Mutating a minibinder against TsaE

The target is the tRNA threonylcarbamoyladenosine biosynthesis protein TsaE from the Parcubacteria group.

Target sequence: MEYLSKNIEETKEIGRQLARSGHRVFVFSGELGAGKTSLIQGFAEEIGVFNITSPTFVLMNKYQLKDNRNFCHFDFYRIEDDKEAMFAKEIIFDENNIVCIEWPINEVIPKNAVKVKIEIIDEDKRKIIVDYGK

Starting binder sequence: GVAELEALLADVERAVEQGASAVFVSPPMPESAQRIVRRIFESVNVAELSPEEKEELLAPLRRELERERAQ

In silico complex, binder last:
Amino acid sequence: MEYLSKNIEETKEIGRQLARSGHRVFVFSGELGAGKTSLIQGFAEEIGVFNITSPTFVLMNKYQLKDNRNFCHFDFYRIEDDKEAMFAKEIIFDENNIVCIEWPINEVIPKNAVKVKIEIIDEDKRKIIVDYGK
Amino acid sequence: GVAELEALLADVERAVEQGASAVFVSPPMPESAQRIVRRIFESVNVAELSPEEKEELLAPLRRELERERAQ
């Protein structure tokens, strides 16, 4: 499924639609500055988590939701170690967790993860490709 | 290094303000810094802390940064 986003607000709205889809694990790919964080901000706002930012040296931030699930925001940009990958896998595969992943690495990603790619068209416009898998 | 610890401190400050219940640090970070961050989030609910309490919670990480700057 492909979307054309004309601005940051439309990008956030696509994120909200992802959060409503009923899927649990989402992986986001795209260049720095493409809008992965804006997608995740819209996603998180839909489930009650506000002001999400992209960290530099944080592997994961965890937020407790009102329905007793957790929202887990991963950034694998700096991951180097099998221990960190195994830790991440335990959290990602826990059915009580809703998970958004920036900079995914294949070894920890469930086969049924929703794959989201965001591409820069011009200064404001983005192409967002969503593969819900099988 | 000093630059990495400064960035980590900013990340943790933002996570505290966002009401995160846990934060896990990525490499390459000194083991002492990783232990400090883990202890920060072992408390019950960071989001309910006053601004003063949040600053006290961050103090060990600020001290680790100052220690690194002195080297």

All structures here were modelled, so every effect on binding is a prediction rather than a measurement.

The first mutant, P27E, ranked lower than the starting design, which remained the baseline, meaning the best design so far. In a binder loop, P27 had rested against the target's E80 and E84, whereas the mutant could not be placed reliably. A new negative charge beside two glutamates may have been repelled.

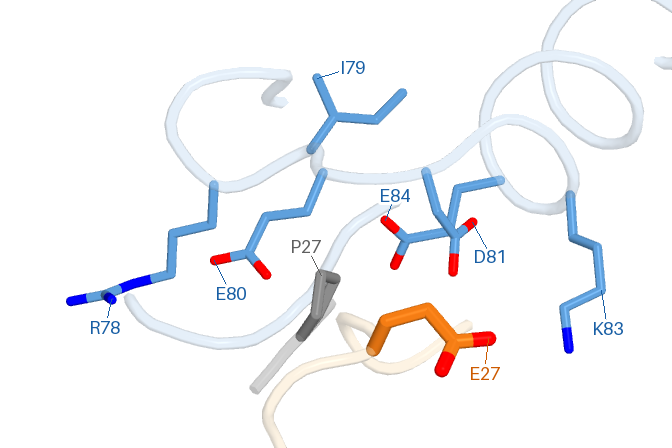
P27E near target E80 and E84, with the old side chain gray, the new one orange and target residues blue. These views use one predicted model apiece and draw its polar contacts as dashes; the discussion ignores those that don't recur across predictions.

A22E+P28S was strongly favored by the calculation and became the baseline. On the binder's strand, A22 had touched target K62 and made a backbone hydrogen bond with it. E22 kept both and added a salt bridge, while loop position 28 only grazed target F57 before and after. Elsewhere, binder D11 gained a hydrogen bond to the target's V58 backbone, and binder Q18 stopped packing against N51. The charge pair is the likeliest explanation, although neither mutation was tested alone.

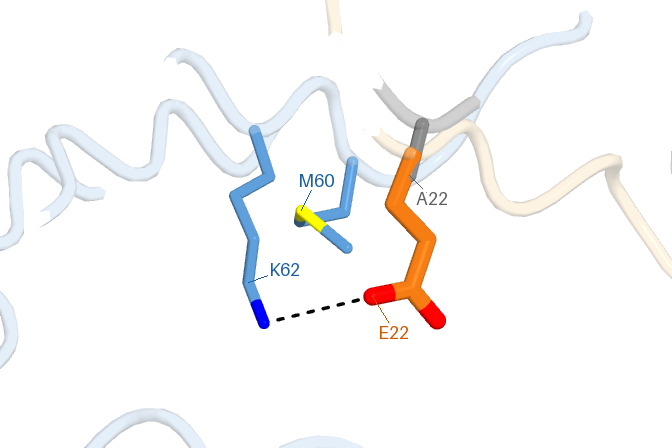
A22E with target M60 and K62.

A7D was predicted to be tolerated, with no clear gain, and was not kept. This position in the binder's first helix lay against target T56 and F57 as either alanine or aspartate. The added carboxylate found no new partner.

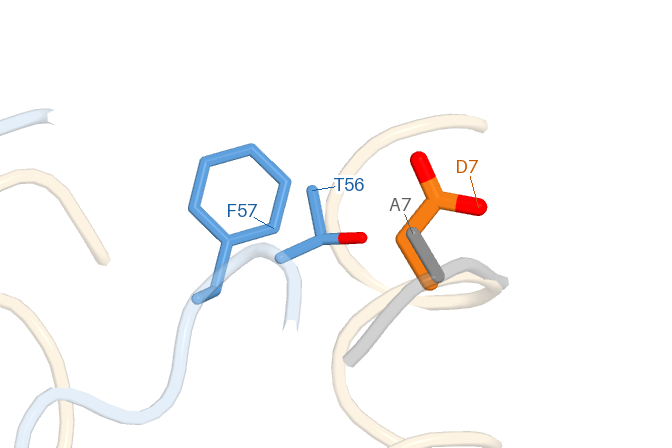
A7D with target T56 and F57.

With A7L+D11N, the modelled interface deteriorated sharply. Binder D11, in the first helix, had touched target P55, T56 and V58 and hydrogen-bonded to the backbone of T56, F57 and V58. N11 retained only the bond to T56. L7 reached F57 but not T56, and binder L8 and S26 lost their packing against F57. A carboxylate can accept hydrogen bonds from several backbone NH groups, which asparagine's amide does less well. That may explain the loss, though the bulkier leucine could have contributed.

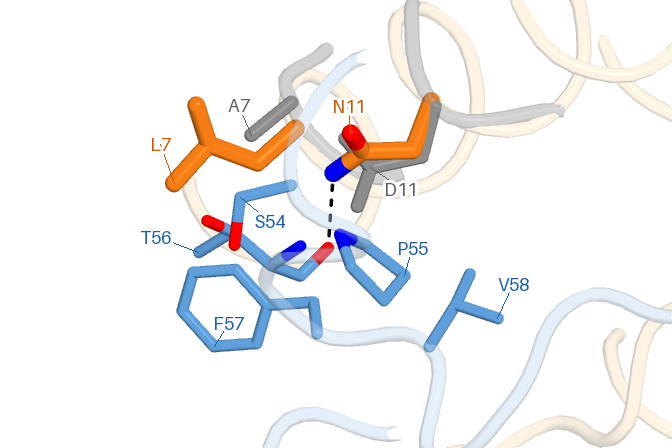
A7L+D11N with target P55, T56, F57 and V58.

S21Y ranked level with the baseline and was set aside. On the binder's strand, S21 had made two kinds of hydrogen bond to the target's K62 backbone. Tyrosine kept the one between backbones, lay against K62, Y63, Q64 and N70, and hydrogen-bonded to N70. Touching more of the target brought no net predicted benefit.

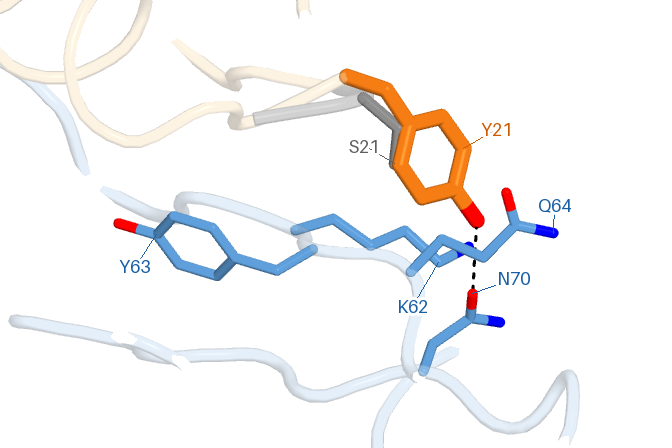
S21Y with target K62, Y63, Q64 and N70.

The calculation heavily disfavored A7Q+D11V. Both binder positions had faced the target loop around T56 and F57, and the mutant gave no trustworthy bound structure. Valine's side chain cannot replace aspartate's hydrogen bonds. This second failure involving D11 suggests that it is an anchor, although position 7 changed both times too.

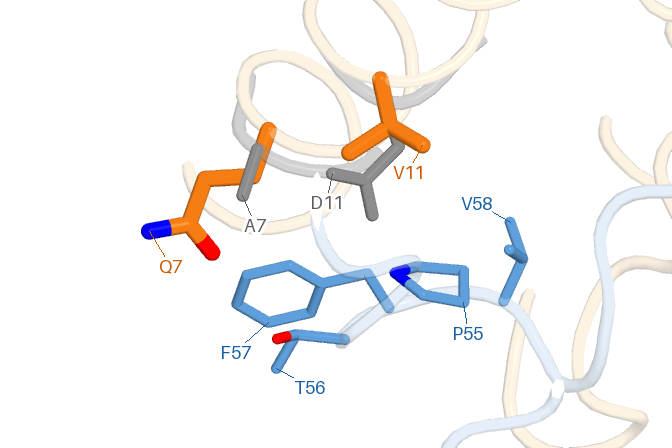
A7Q+D11V with target P55, T56, F57 and V58.

A7E+S28L made no real difference to the ranking, so the baseline stood. Binder E7 kept alanine's contact with target F57 but lost T56, and position 28 went from brushing F57 to brushing target R78. Both positions seem to be peripheral.

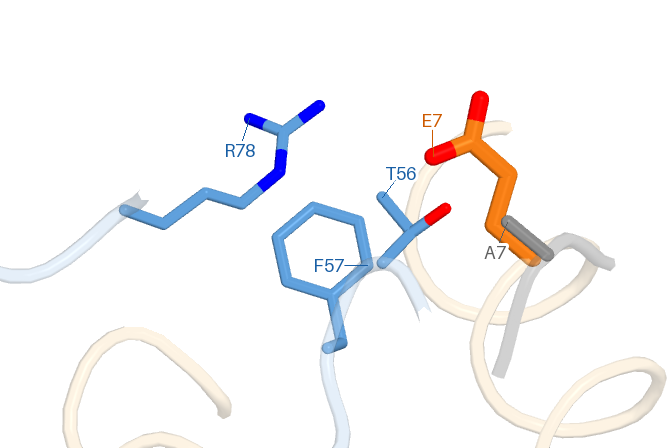
A7E with target T56, F57 and R78.

A7G+E22V was inferior by the score. Without alanine's methyl group, binder position 7 hardly reached target F57. V22 lost the salt bridge, packing and backbone bond to target K62, and only skimmed M60 and N61. Either mutation could be responsible, since glycine also tends to destabilize a helix.

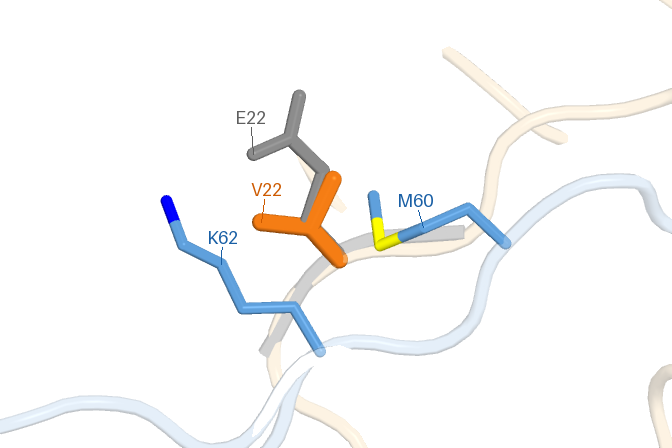
E22V with target M60 and K62.

S21Q+E22A was predicted to be damaging. Binder Q21 kept its backbone pairing with target K62 but lost serine's additional hydrogen bond. A22 gave up its contacts with K62 and touched V58 instead, suggesting that the strand had shifted. The result supports a role for the salt bridge without isolating it.

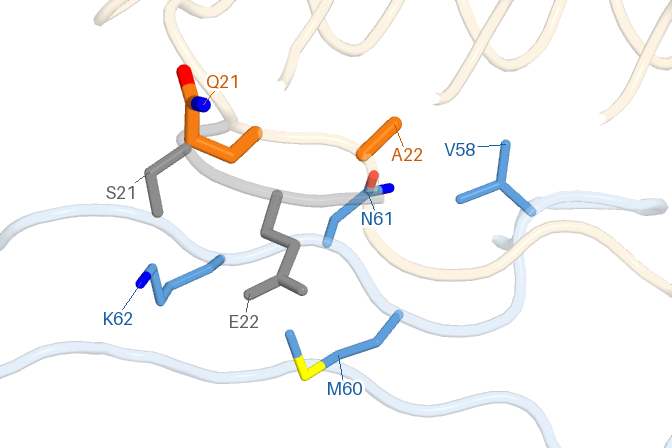
S21Q+E22A with target V58, M60, N61 and K62, the old binder laid onto the new pose.

F24D ranked far below the baseline. Binder F24 had paired its backbone with the target strand at L59 and M60, and set its ring against M60 and the helix residue F87. With aspartate, no credible pose emerged. Burying a charge against such a hydrophobic patch is probably costly.

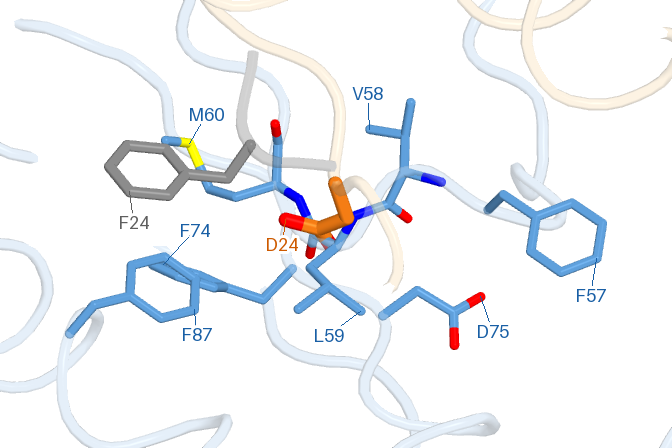
F24D with target L59, M60 and F87, the mutant laid onto the earlier design's pose.

The calculation disfavored E4F. Near the start of the binder's first helix, both glutamate and phenylalanine lay against target F57. The contacts do not explain the drop, but placing one aromatic ring beside another did not help here.

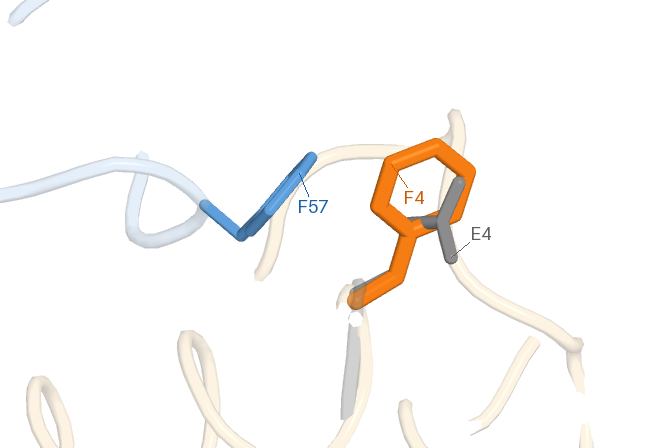
E4F with target F57.

V23I+F24I came out about even with the baseline and was not adopted. Binder I23 touched target V58 as valine had. I24 preserved the backbone pairing and the contacts with target M60 and F87, and added L59. The hydrophobic patch evidently did not require an aromatic ring.

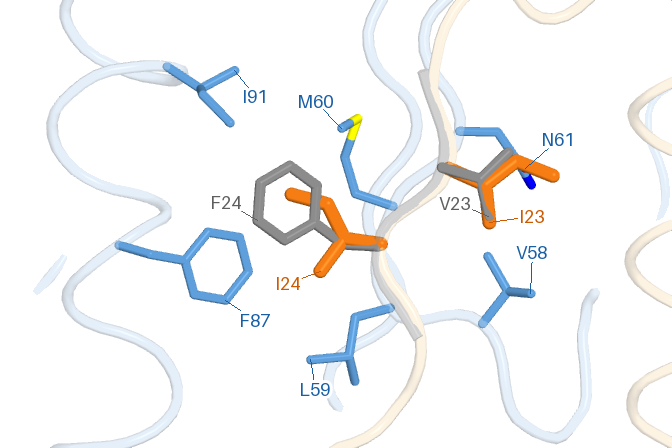
V23I+F24I with target V58, L59, M60 and F87.

F24I alone was predicted to be advantageous, and it joined A22E+P28S in the baseline. Binder I24 had the same partners as phenylalanine: backbone bonds to target L59 and M60, and side-chain contact with M60 and F87. The gain may reflect a better fit, or the preference of beta-branched residues for strands. Comparison with the previous mutant suggests that V23I had cancelled this benefit.

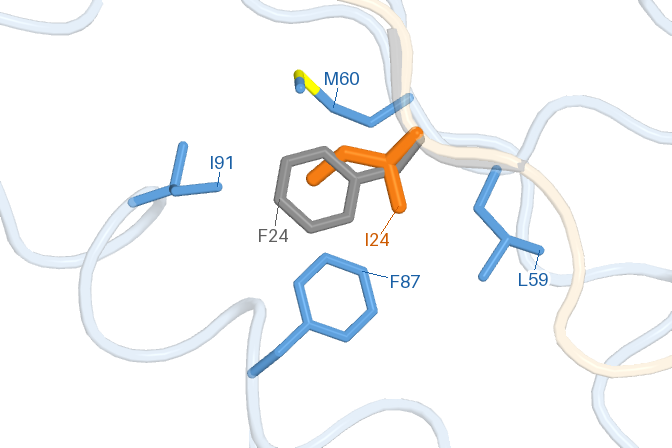
F24I with target L59, M60, F87 and I91.

P27A left the ranking essentially unchanged and was not carried forward. The binder's proline now lay against target L59 and E84. Alanine lost L59 but kept E84 and made a backbone hydrogen bond to it, while binder D11 lost its bond to target V58. Proline thus seemed dispensable, which points to the glutamate as the problem in P27E.

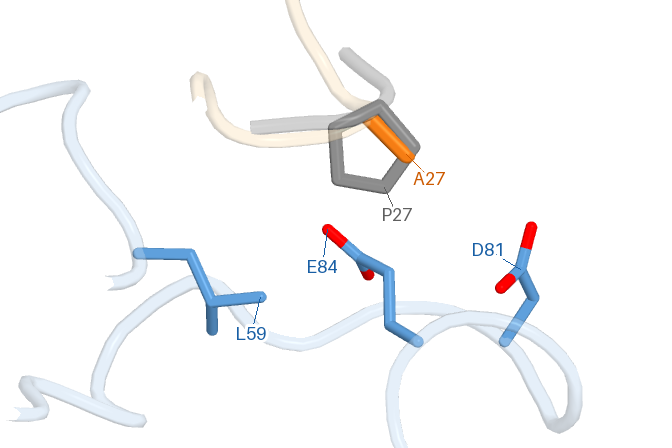
P27A with target L59, D81 and E84.

The modelled interface deteriorated greatly with I24G. The binder's backbone still bonded to target L59 and M60, but no side chain remained to cover M60 and F87. Strand pairing alone was apparently insufficient, and glycine's flexibility may have added to the cost.

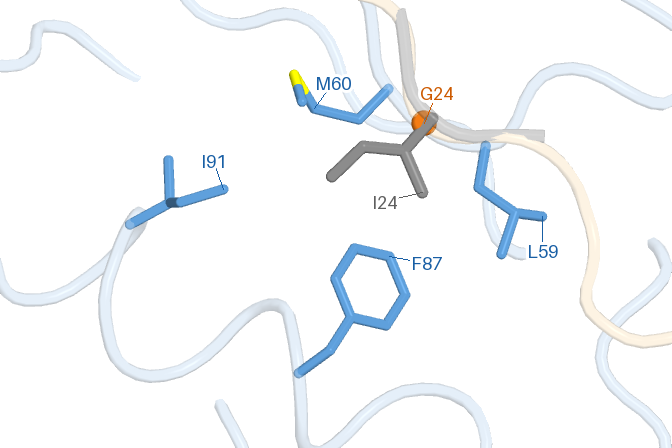
I24G with target L59, M60, F87 and I91.

I24V was predicted to be tolerated, but offered no clear advantage, so isoleucine stayed. Binder V24 kept the backbone bonds and the contacts with target M60 and F87, and also touched L59. A smaller beta-branched hydrophobic residue seemed to serve about as well.

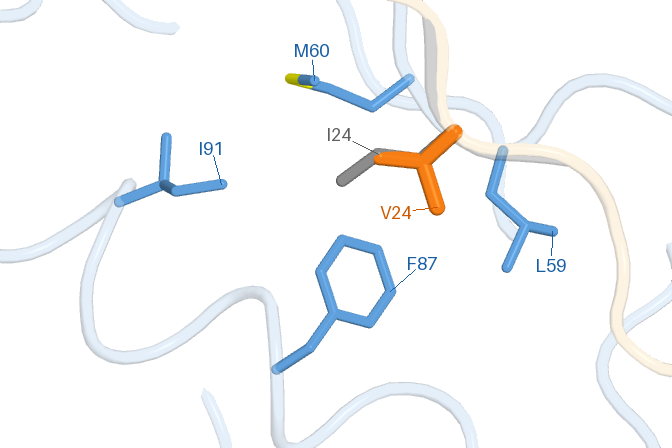
I24V with target L59, M60, F87 and I91.

A20D+S21Q was much inferior by the score. Binder A20, in the loop before the strand, had rested on target Y63, and S21 had bonded to the K62 backbone. The mutant could not be positioned with confidence. Q21 had still paired with K62 in an earlier mutant, so a charge pressed against Y63 is the likelier cause, though this was not tested separately.

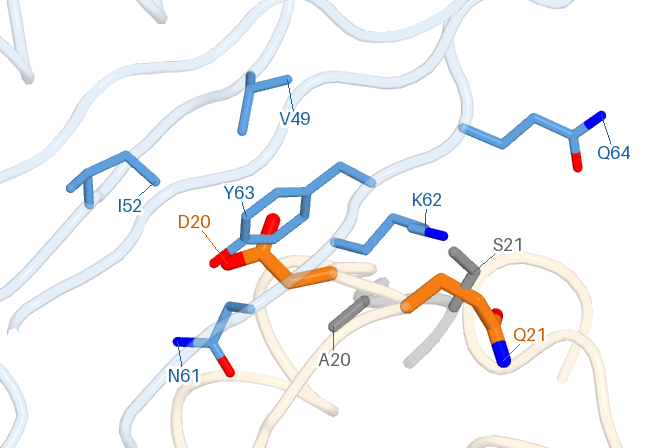
A20D+S21Q with target K62, Y63 and Q64, the mutant laid onto the earlier design's pose.

The best design overall carried A22E+P28S+F24I. It ranked far higher than the starting binder and had a confidently predicted interface.

Final binder sequence: GVAELEALLADVERAVEQGASEVIVSPSMPESAQRIVRRIFESVNVAELSPEEKEELLAPLRRELERERAQ

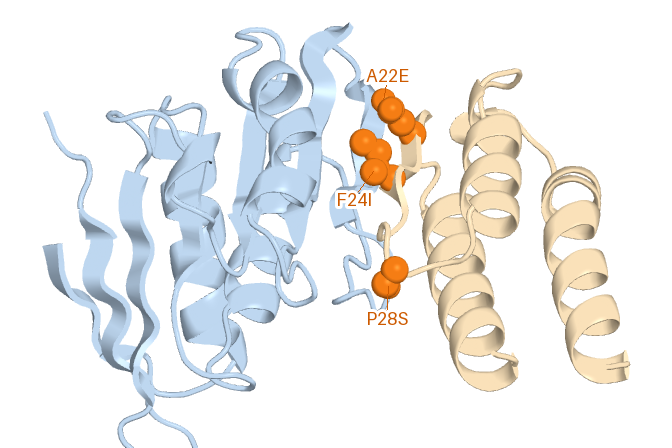
The final complex, with the target pale blue, the binder pale orange and side chains that differ from the start as orange spheres.

Against this target, the predictions favor a binder strand that pairs with the backbone of target F57 to K62, supported by a helix along the loop from N51 to V58. Binder position 24 needs a hydrophobic side chain against target M60 and F87, preferably isoleucine or valine. Glutamate is favored at binder position 22, opposite target K62, and aspartate at position 11, where it bonds to the target backbone from T56 to V58. Both preferences rest on double mutants.

The calculations also favor keeping binder A20 against target Y63, and V23 against V58. Binder positions 7, 21 and 28 accepted some substitutions without clear gain. They argue against aspartate or glycine at binder position 24, glutamate at 27 near the target's acidic E80 and E84, phenylalanine at 4, and probably aspartate at 20.